# A nanobody against a Rhodobacterales DUF6968 protein

The starting design is a 123-residue nanobody that lays its CDR3 loop across a helix and a neighbouring strand of the target, a DUF6968 domain-containing protein from Rhodobacterales. All structures and binding effects here are predicted by computation; none has been measured.

Target sequence: MGEPFVVRVYQIDGQDVECRFFQPKKDRGDYLCRYEIDLQGKPRIFHGYGVDQVQALLLAMQNAHVDLLVLRDRSRRRVEWFGDENLGLPIADGIQDLAPKNSY

Starting nanobody: QVQLVESGGGLVQAGGSLRLSCAASGSIFKYFTPGWYRQAPGKERELVAAITTNGYTFYADSVKGRFTISRDNAKNTVYLQMNSLKPEDTAVYYCNFKLGDDIDDDDEDFQYWGKGTPVTVSS

Here is the predicted structure of the unmutated complex.
Amino acid sequence: MGEPFVVRVYQIDGQDVECRFFQPKKDRGDYLCRYEIDLQGKPRIFHGYGVDQVQALLLAMQNAHVDLLVLRDRSRRRVEWFGDENLGLPIADGIQDLAPKNSY
Amino acid sequence: QVQLVESGGGLVQAGGSLRLSCAASGSIFKYFTPGWYRQAPGKERELVAAITTNGYTFYADSVKGRFTISRDNAKNTVYLQMNSLKPEDTAVYYCNFKLGDDIDDDDEDFQYWGKGTPVTVSS
């Protein structure tokens, strides 16, 4: 993968952690947007698939948001953006109870 | 915190059938790959079956043709139908939900485990 397309920095237990999104690329007729959350020890790597570049990026951001909320819920990590629990990413369907207030 | 609740275990004679269920609290199921693991006394926990978000299924060789995994996204529930049970299937069965589609992911930060449901298959 090349350079990240866009990057956001979160604080996880007070440590800066980069959440990197890569340029959506065509993959088997759809688009794939890879992302990385640079967690200490083992980066979290996954992606979003979409019918075009915008949907792939949007779904990658939703999936990264789910990752961060599960990290908070499952592993009790403090996950913040500018000192706030609002992580500024799109809310994936079915997880609103983990992120009741969210803004972009 | 999201919790997983297994049911359907118990004592059954060889050749019999059991159906295990695992329900998730909350609404997380859609984004996870649920699976069933088992651990017999003195053995390591092993993956028995998994079903990805896209419906791809995996089975351990020892259970292929006898066990069937399925998921009901509306009920946030995964099932394991176990037919033609053998004494070697005796174990505690654990439900596991891994975030994403990687059935081999071992990152504890992105998965949930049930408490386990014992299955005993007698001769």

Residues are numbered sequentially along each chain, without an antibody numbering scheme. In CDR3, L99, F110 and Y112 rest against the target's helix around V70, while D105, D106 and E108 form salt bridges with the target's R44, K42 and R74, respectively. CDR1 meets the target's loop around D93, and the nanobody's N-terminus hydrogen-bonds to target D73.

Each trial makes changes to the incumbent, meaning the best design so far.

## CDR3 along the target helix

Trial 1 combines I28P in CDR1 with D107E and Y112F in CDR3, and the result is a large predicted loss. In the incumbent, I28 and D107 only graze the target, whereas Y112 lies against target V70 and R74 and hydrogen-bonds to D73. Phenylalanine lacks tyrosine's hydroxyl, and proline restricts the backbone. Either could matter, but the variant cannot be placed reliably on the target.

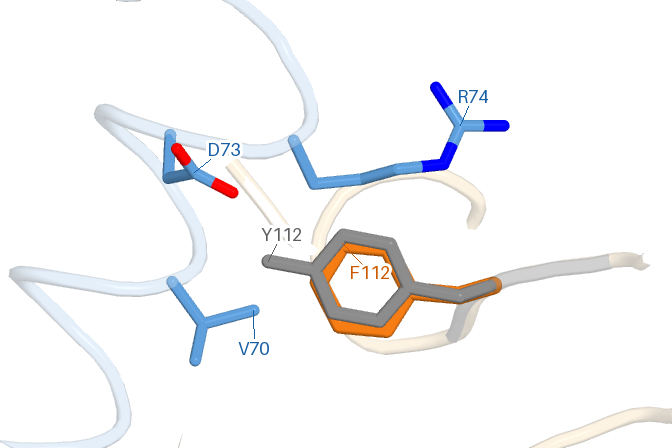
Y112F overlaid on the incumbent's pose near target V70, D73 and R74, with the old side chain gray, the new one orange and target residues blue. These views use one predicted model apiece and draw its polar contacts as dashes; the description keeps to bonds found in a majority of the models.

Trial 2, with D109E and F110L, is predicted to bind far more weakly. The binder's D109 touches target L71 and hydrogen-bonds to S75, and its F110 nestles among target L39, R44, D67 and L71. No dependable pose emerges. Although both changes are conservative, glutamate may overreach S75 and leucine may underfill the ring's space.

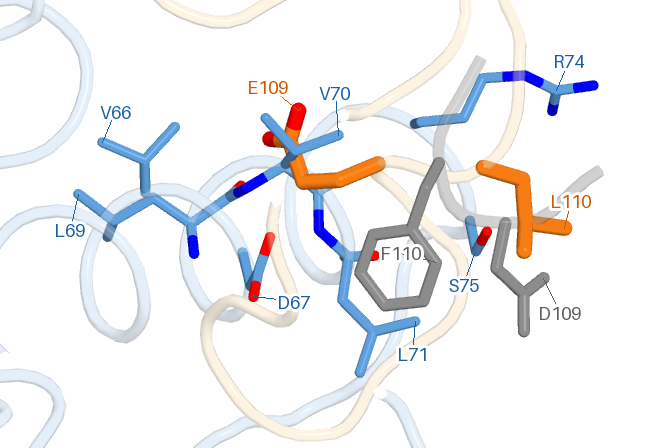
F110L and D109E overlaid on the incumbent's pose near target D67, L71 and S75.

Trial 3 makes D109Y and F110Q, and the modelled interface deteriorates sharply. The binding mode is again uncertain. A bulky ring replaces the short acid beside target S75, and a polar amide replaces the ring against target L71, so both fit and hydrophobic contact plausibly suffer.

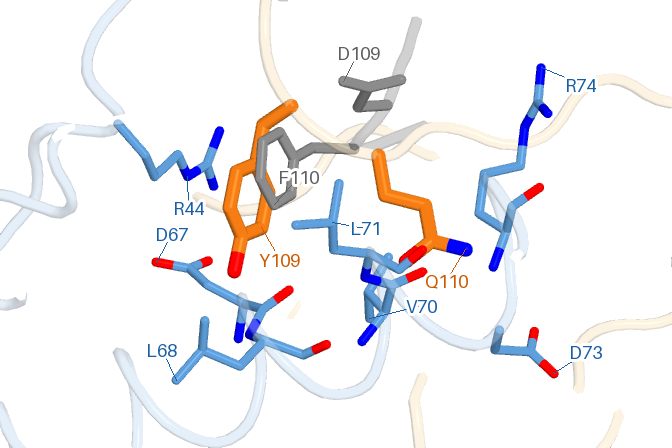
D109Y and F110Q overlaid on the incumbent's pose near target R44, D67 and L71.

## CDR1 and the edges of the site

For trial 4, Y31H and G100L, the predicted effect is negative. The binder's Y31 lies against target A92 and D93 and hydrogen-bonds to the D93 backbone, while G100 just brushes target F46. Histidine offers a smaller, more polar ring, and leucine adds bulk where there was no side chain. Without a trustworthy pose, the cause stays open.

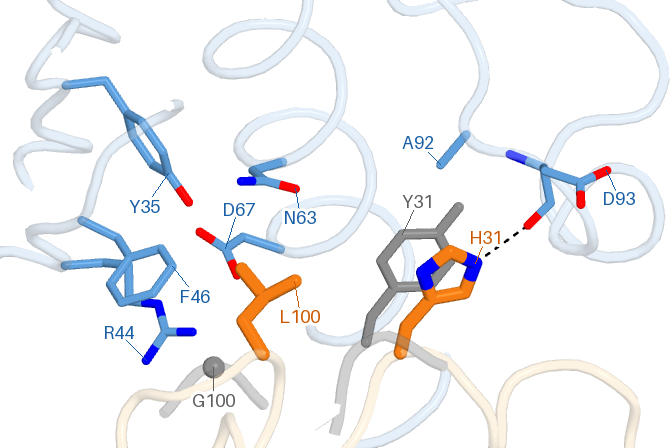
Y31H and G100L with target R44, F46, A92 and D93.

Trial 5 pairs I28L with Y31F and gives a predicted gain. L28 settles against target L98, which isoleucine only skimmed. F31 gives up the hydrogen bond to the target's D93 backbone but contacts V66 and I95 as well as A92. Nearby, binder K30 trades its salt bridge with target D93 for a hydrogen bond to that residue's backbone. This patch appears to favor nonpolar contact, though the credit belongs to the pair. Both changes enter the incumbent.

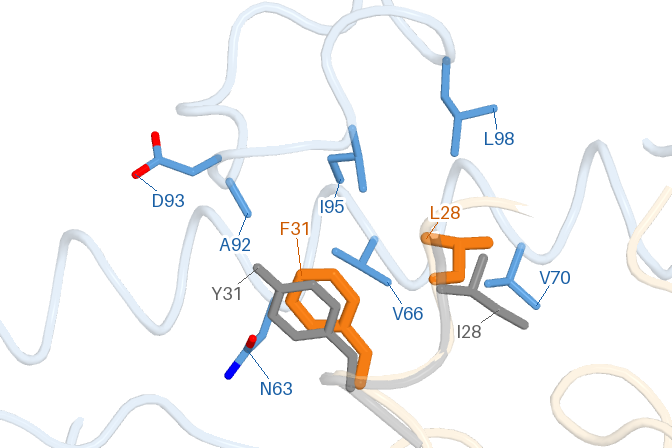
Y31F and I28L with target V66, A92, I95 and L98.

With F58Y in CDR2 and D107A in CDR3, trial 6 is predicted to bind more tightly. Neither residue at binder position 58 makes a lasting target contact, and alanine loses D107's faint touch on target K42. The contacts do not explain the gain. Both changes are carried forward.

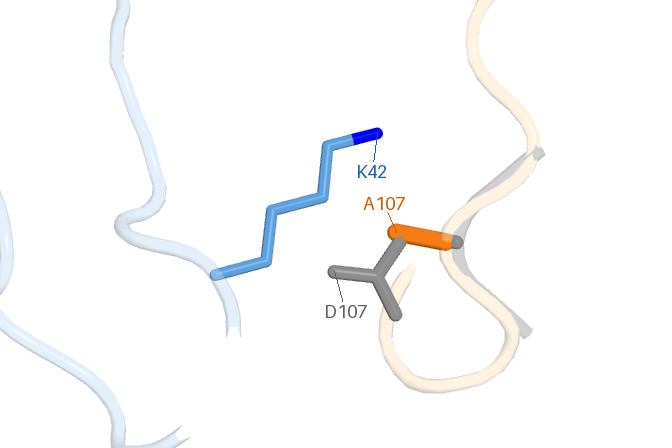
D107A beside target K42.

## The charged rim and nonpolar centre

Trial 7 introduces G100E, D106E and Q111D, and predicted binding is much weaker. In the incumbent, G100 grazes target R44 and F46, D106 pairs with target K42, and the Q111 backbone hydrogen-bonds to target R74. Extra acids might seem suited to these basic neighbours, yet no reliable pose results. Crowding at position 100 or repulsion within an already acidic loop could be responsible.

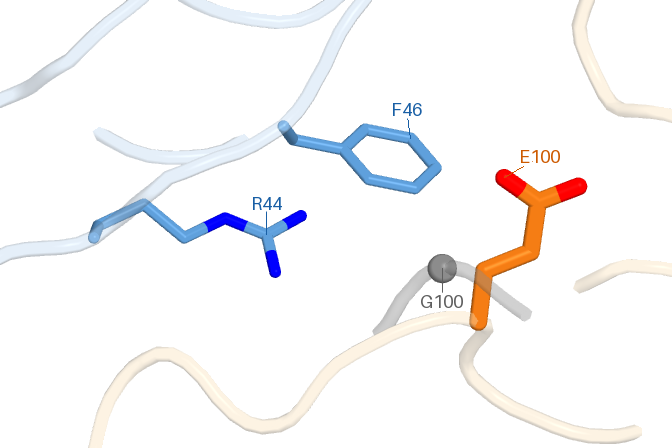
G100E beside target R44 and F46.

In trial 8, F110V and Y112E bring a large predicted loss. The complex is too uncertain to show new contacts, but two aromatic rings are gone. Valine probably cannot span the space between target L39 and L71, and glutamate puts a negative charge where tyrosine hydrogen-bonds to the acidic target D73.

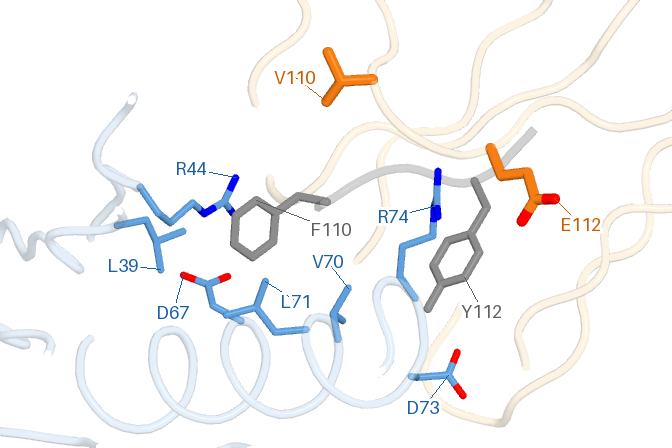
F110V and Y112E overlaid on the incumbent's pose near target L39, L71, D73 and R74.

Trial 9 makes L99A and Y112F, with a strongly negative predicted effect. A99 keeps the backbone hydrogen bond to target R44 but loses leucine's packing against R44, V66, D67 and V70. F112 rests on target V70 and R74 but no longer bonds to D73. Binder F110 picks up contact with target V70, which apparently cannot offset the missing leucine bulk and hydroxyl together.

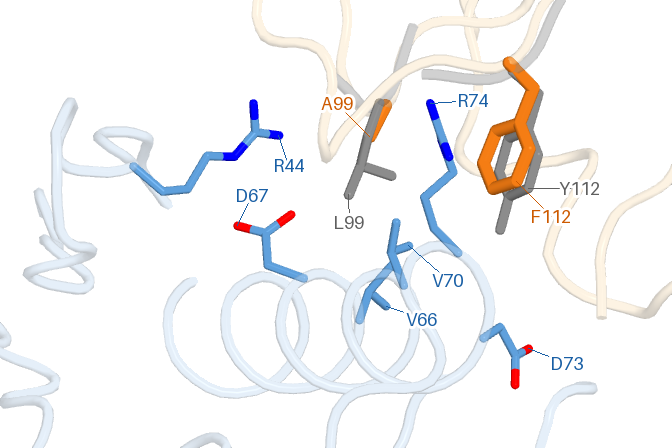
L99A and Y112F with target R44, V66, V70 and D73.

## Contacts at the target's loop and helix

Trial 10 restores two starting residues through F31Y and Y58F, and the modelled interface deteriorates markedly. Y31 regains its hydrogen bond to the target's D93 backbone but leaves V66 and I95, and binder K30 returns to its salt bridge with D93. Position 58 still sits clear of the target, so lost nonpolar contact at position 31 is the likelier explanation.

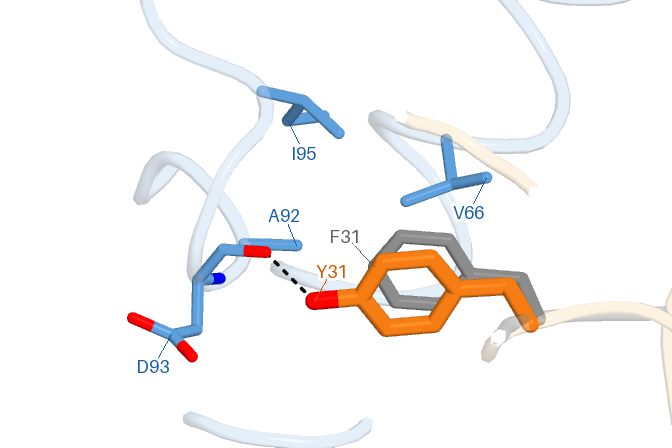
F31Y with target V66, A92, D93 and I95.

Trial 11 couples F31Y with E108D and is predicted to bind much more weakly. Y31 bonds to the target's D93 backbone and keeps A92 and I95, but again misses V66, while binder K30 loses its hydrogen bond to D93. The shorter D108 retains neither the salt bridge nor the backbone hydrogen bond to target R74. Both sites may contribute. The recurring loss of V66 suggests that the hydroxyl steers the ring toward a polar partner at the expense of packing.

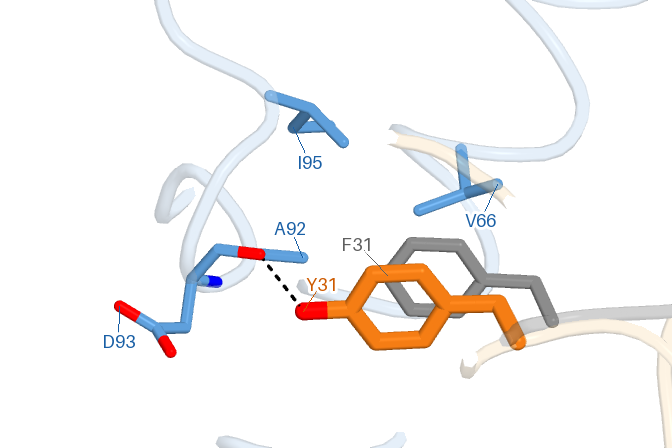
F31Y beside target V66, A92, D93 and I95.

A large predicted loss follows L28K, D105Y and Y112F in trial 12. The variant's placement is unresolved, but each change puts a contact at risk. Lysine brings charge to the nonpolar target I95 and L98, tyrosine cannot replace the salt bridge to target R44, and phenylalanine lacks the hydroxyl that suits target D73.

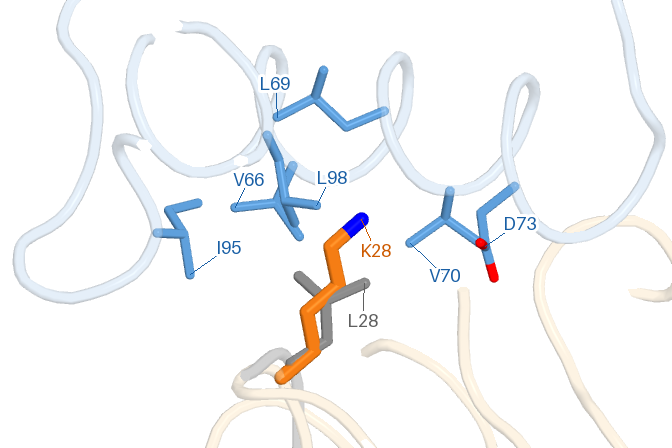
L28K overlaid on the incumbent's pose near target I95 and L98.

Trial 13 tests D109T with Y112F, and predicted binding is far weaker. In this incumbent, D109 forms a salt bridge with target R77 in addition to meeting L71 and S75. Threonine cannot supply that charge, and position 112 again loses its hydroxyl. No convincing pose is found, so the two effects cannot be separated.

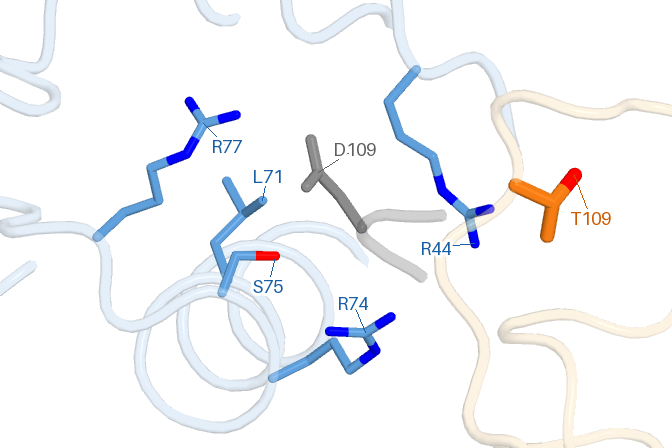
D109T overlaid on the incumbent's pose near target L71, S75 and R77.

## CDR1 and its neighbouring contacts

The predicted effect of L28K and F31L in trial 14 is strongly negative. Together, binder L28 and F31 cover target V66, A92, I95 and L98. A charged side chain and a smaller hydrophobic one would be expected to cover this patch less well, although the variant's pose is too doubtful to confirm it.

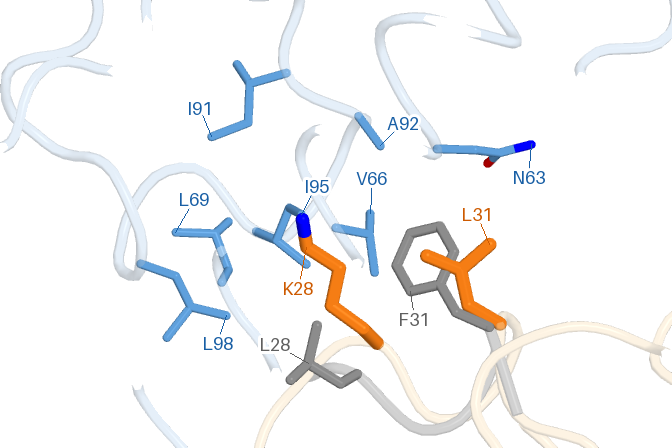
F31L and L28K overlaid on the incumbent's pose near target V66, A92, I95 and L98.

Trial 15 combines F32L, G100D and Y112R for a large predicted loss. Binder F32 rests on target V70, G100 lies near target R44 and F46, and Y112 meets target D73 and R74. The new charges could in principle pair with R44 and D73, but no clear binding mode appears. Losing two rings and a flexible glycine may outweigh any such attraction.

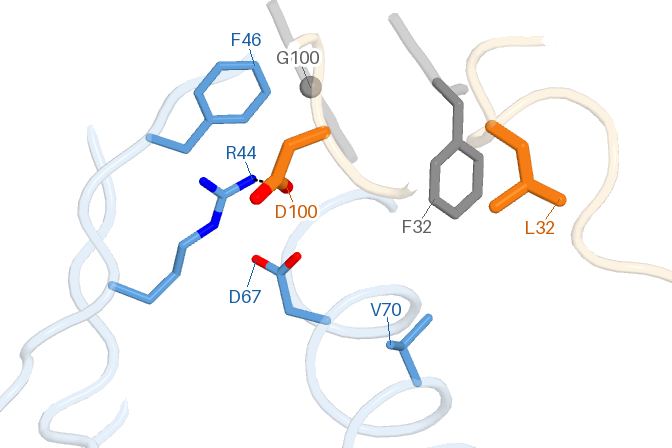
G100D and F32L with target R44, F46 and V70.

In trial 16, S27Q, K30I and T33S improve the modelled interface. The longer Q27 lies against target I95, which serine only brushed. I30 gives up lysine's hydrogen bond to the target's D93 backbone, and position 33 has no persistent contact before or after. In CDR3, D101 now rests on target F46. The added packing may explain the gain, but no single change can claim it. All three join the incumbent.

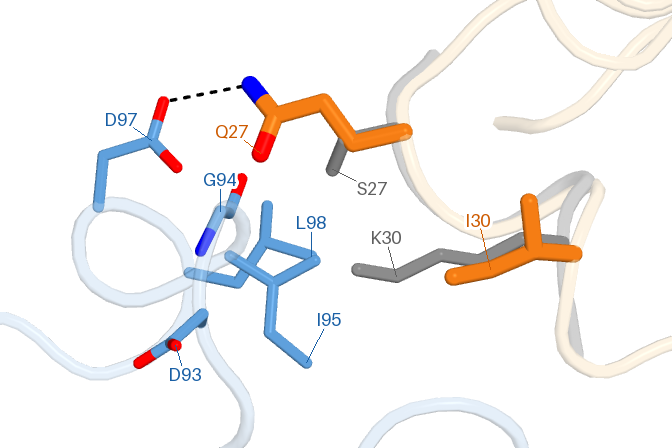
S27Q and K30I with target D93, G94, I95 and L98.

Trial 17 makes F32Y and D109L, and predicted binding is much weaker. Y32 only skims target V70. L109 loses the hydrogen bond to target S75 and the salt bridge to R77, and hardly reaches L71. Contacts also lapse between binder V2 and target D73, and between binder L99 and target V66. New packing by binder Q27 and F110 does not compensate. The changes seem to mismatch both sites, adding a hydroxyl beside a nonpolar residue and removing a charge beside polar ones.

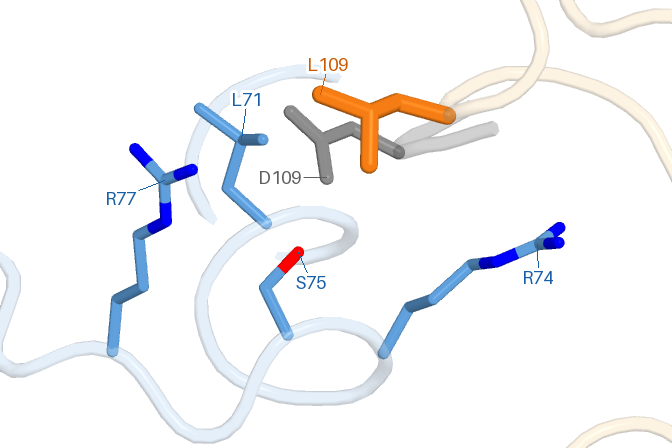
D109L with target L71, R74, S75 and R77.

## What this target wants from a binder

The best design comes from trial 16 and carries S27Q, I28L, K30I, Y31F, T33S, F58Y and D107A. Its interface is modelled with confidence, and it is predicted to bind far more tightly than the starting nanobody.

Final nanobody: QVQLVESGGGLVQAGGSLRLSCAASGQLFIFFSPGWYRQAPGKERELVAAITTNGYTYYADSVKGRFTISRDNAKNTVYLQMNSLKPEDTAVYYCNFKLGDDIDDDAEDFQYWGKGTPVTVSS

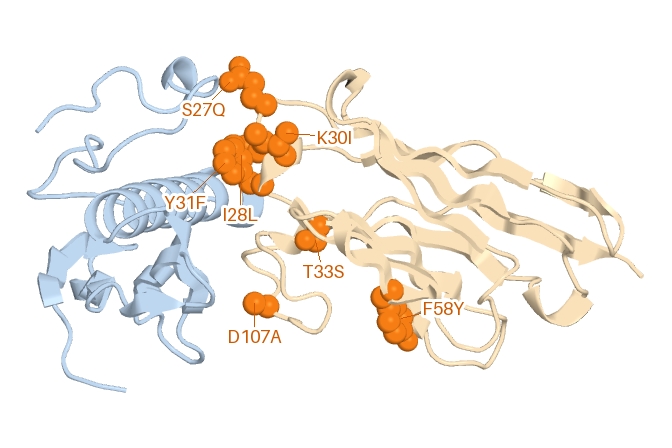
The final complex, with the target pale blue, the binder pale orange and side chains that differ from the start as orange spheres.

Because the changes come in groups, preferences at single positions are inferences. In CDR1, the predictions favor nonpolar cover: leucine at 28 for target I95 and L98, phenylalanine at 31 for target V66, A92 and I95, and phenylalanine at 32 for target V70. Glutamine at 27 extends that cover, and the polar contacts to target D93 appear dispensable.

In CDR3, they favor leucine at 99 and phenylalanine at 110 against the target's helix, with tyrosine at 112 to combine packing with a hydrogen bond to target D73. Around these belong aspartates at 105 and 106 for target K42 and R44, and at 109 for target S75 and R77. The backbones of binder E108 and Q111 hold target R74, and the N-terminus holds target D73.

The predictions argue against shrinking the central hydrophobic side chains, putting a charge at 28, adding a hydroxyl at 31 or 32, removing the one at 112, or replacing G100 or D109. They also caution against swapping aspartate and glutamate, since the length of an acid seems to matter here as well as its charge.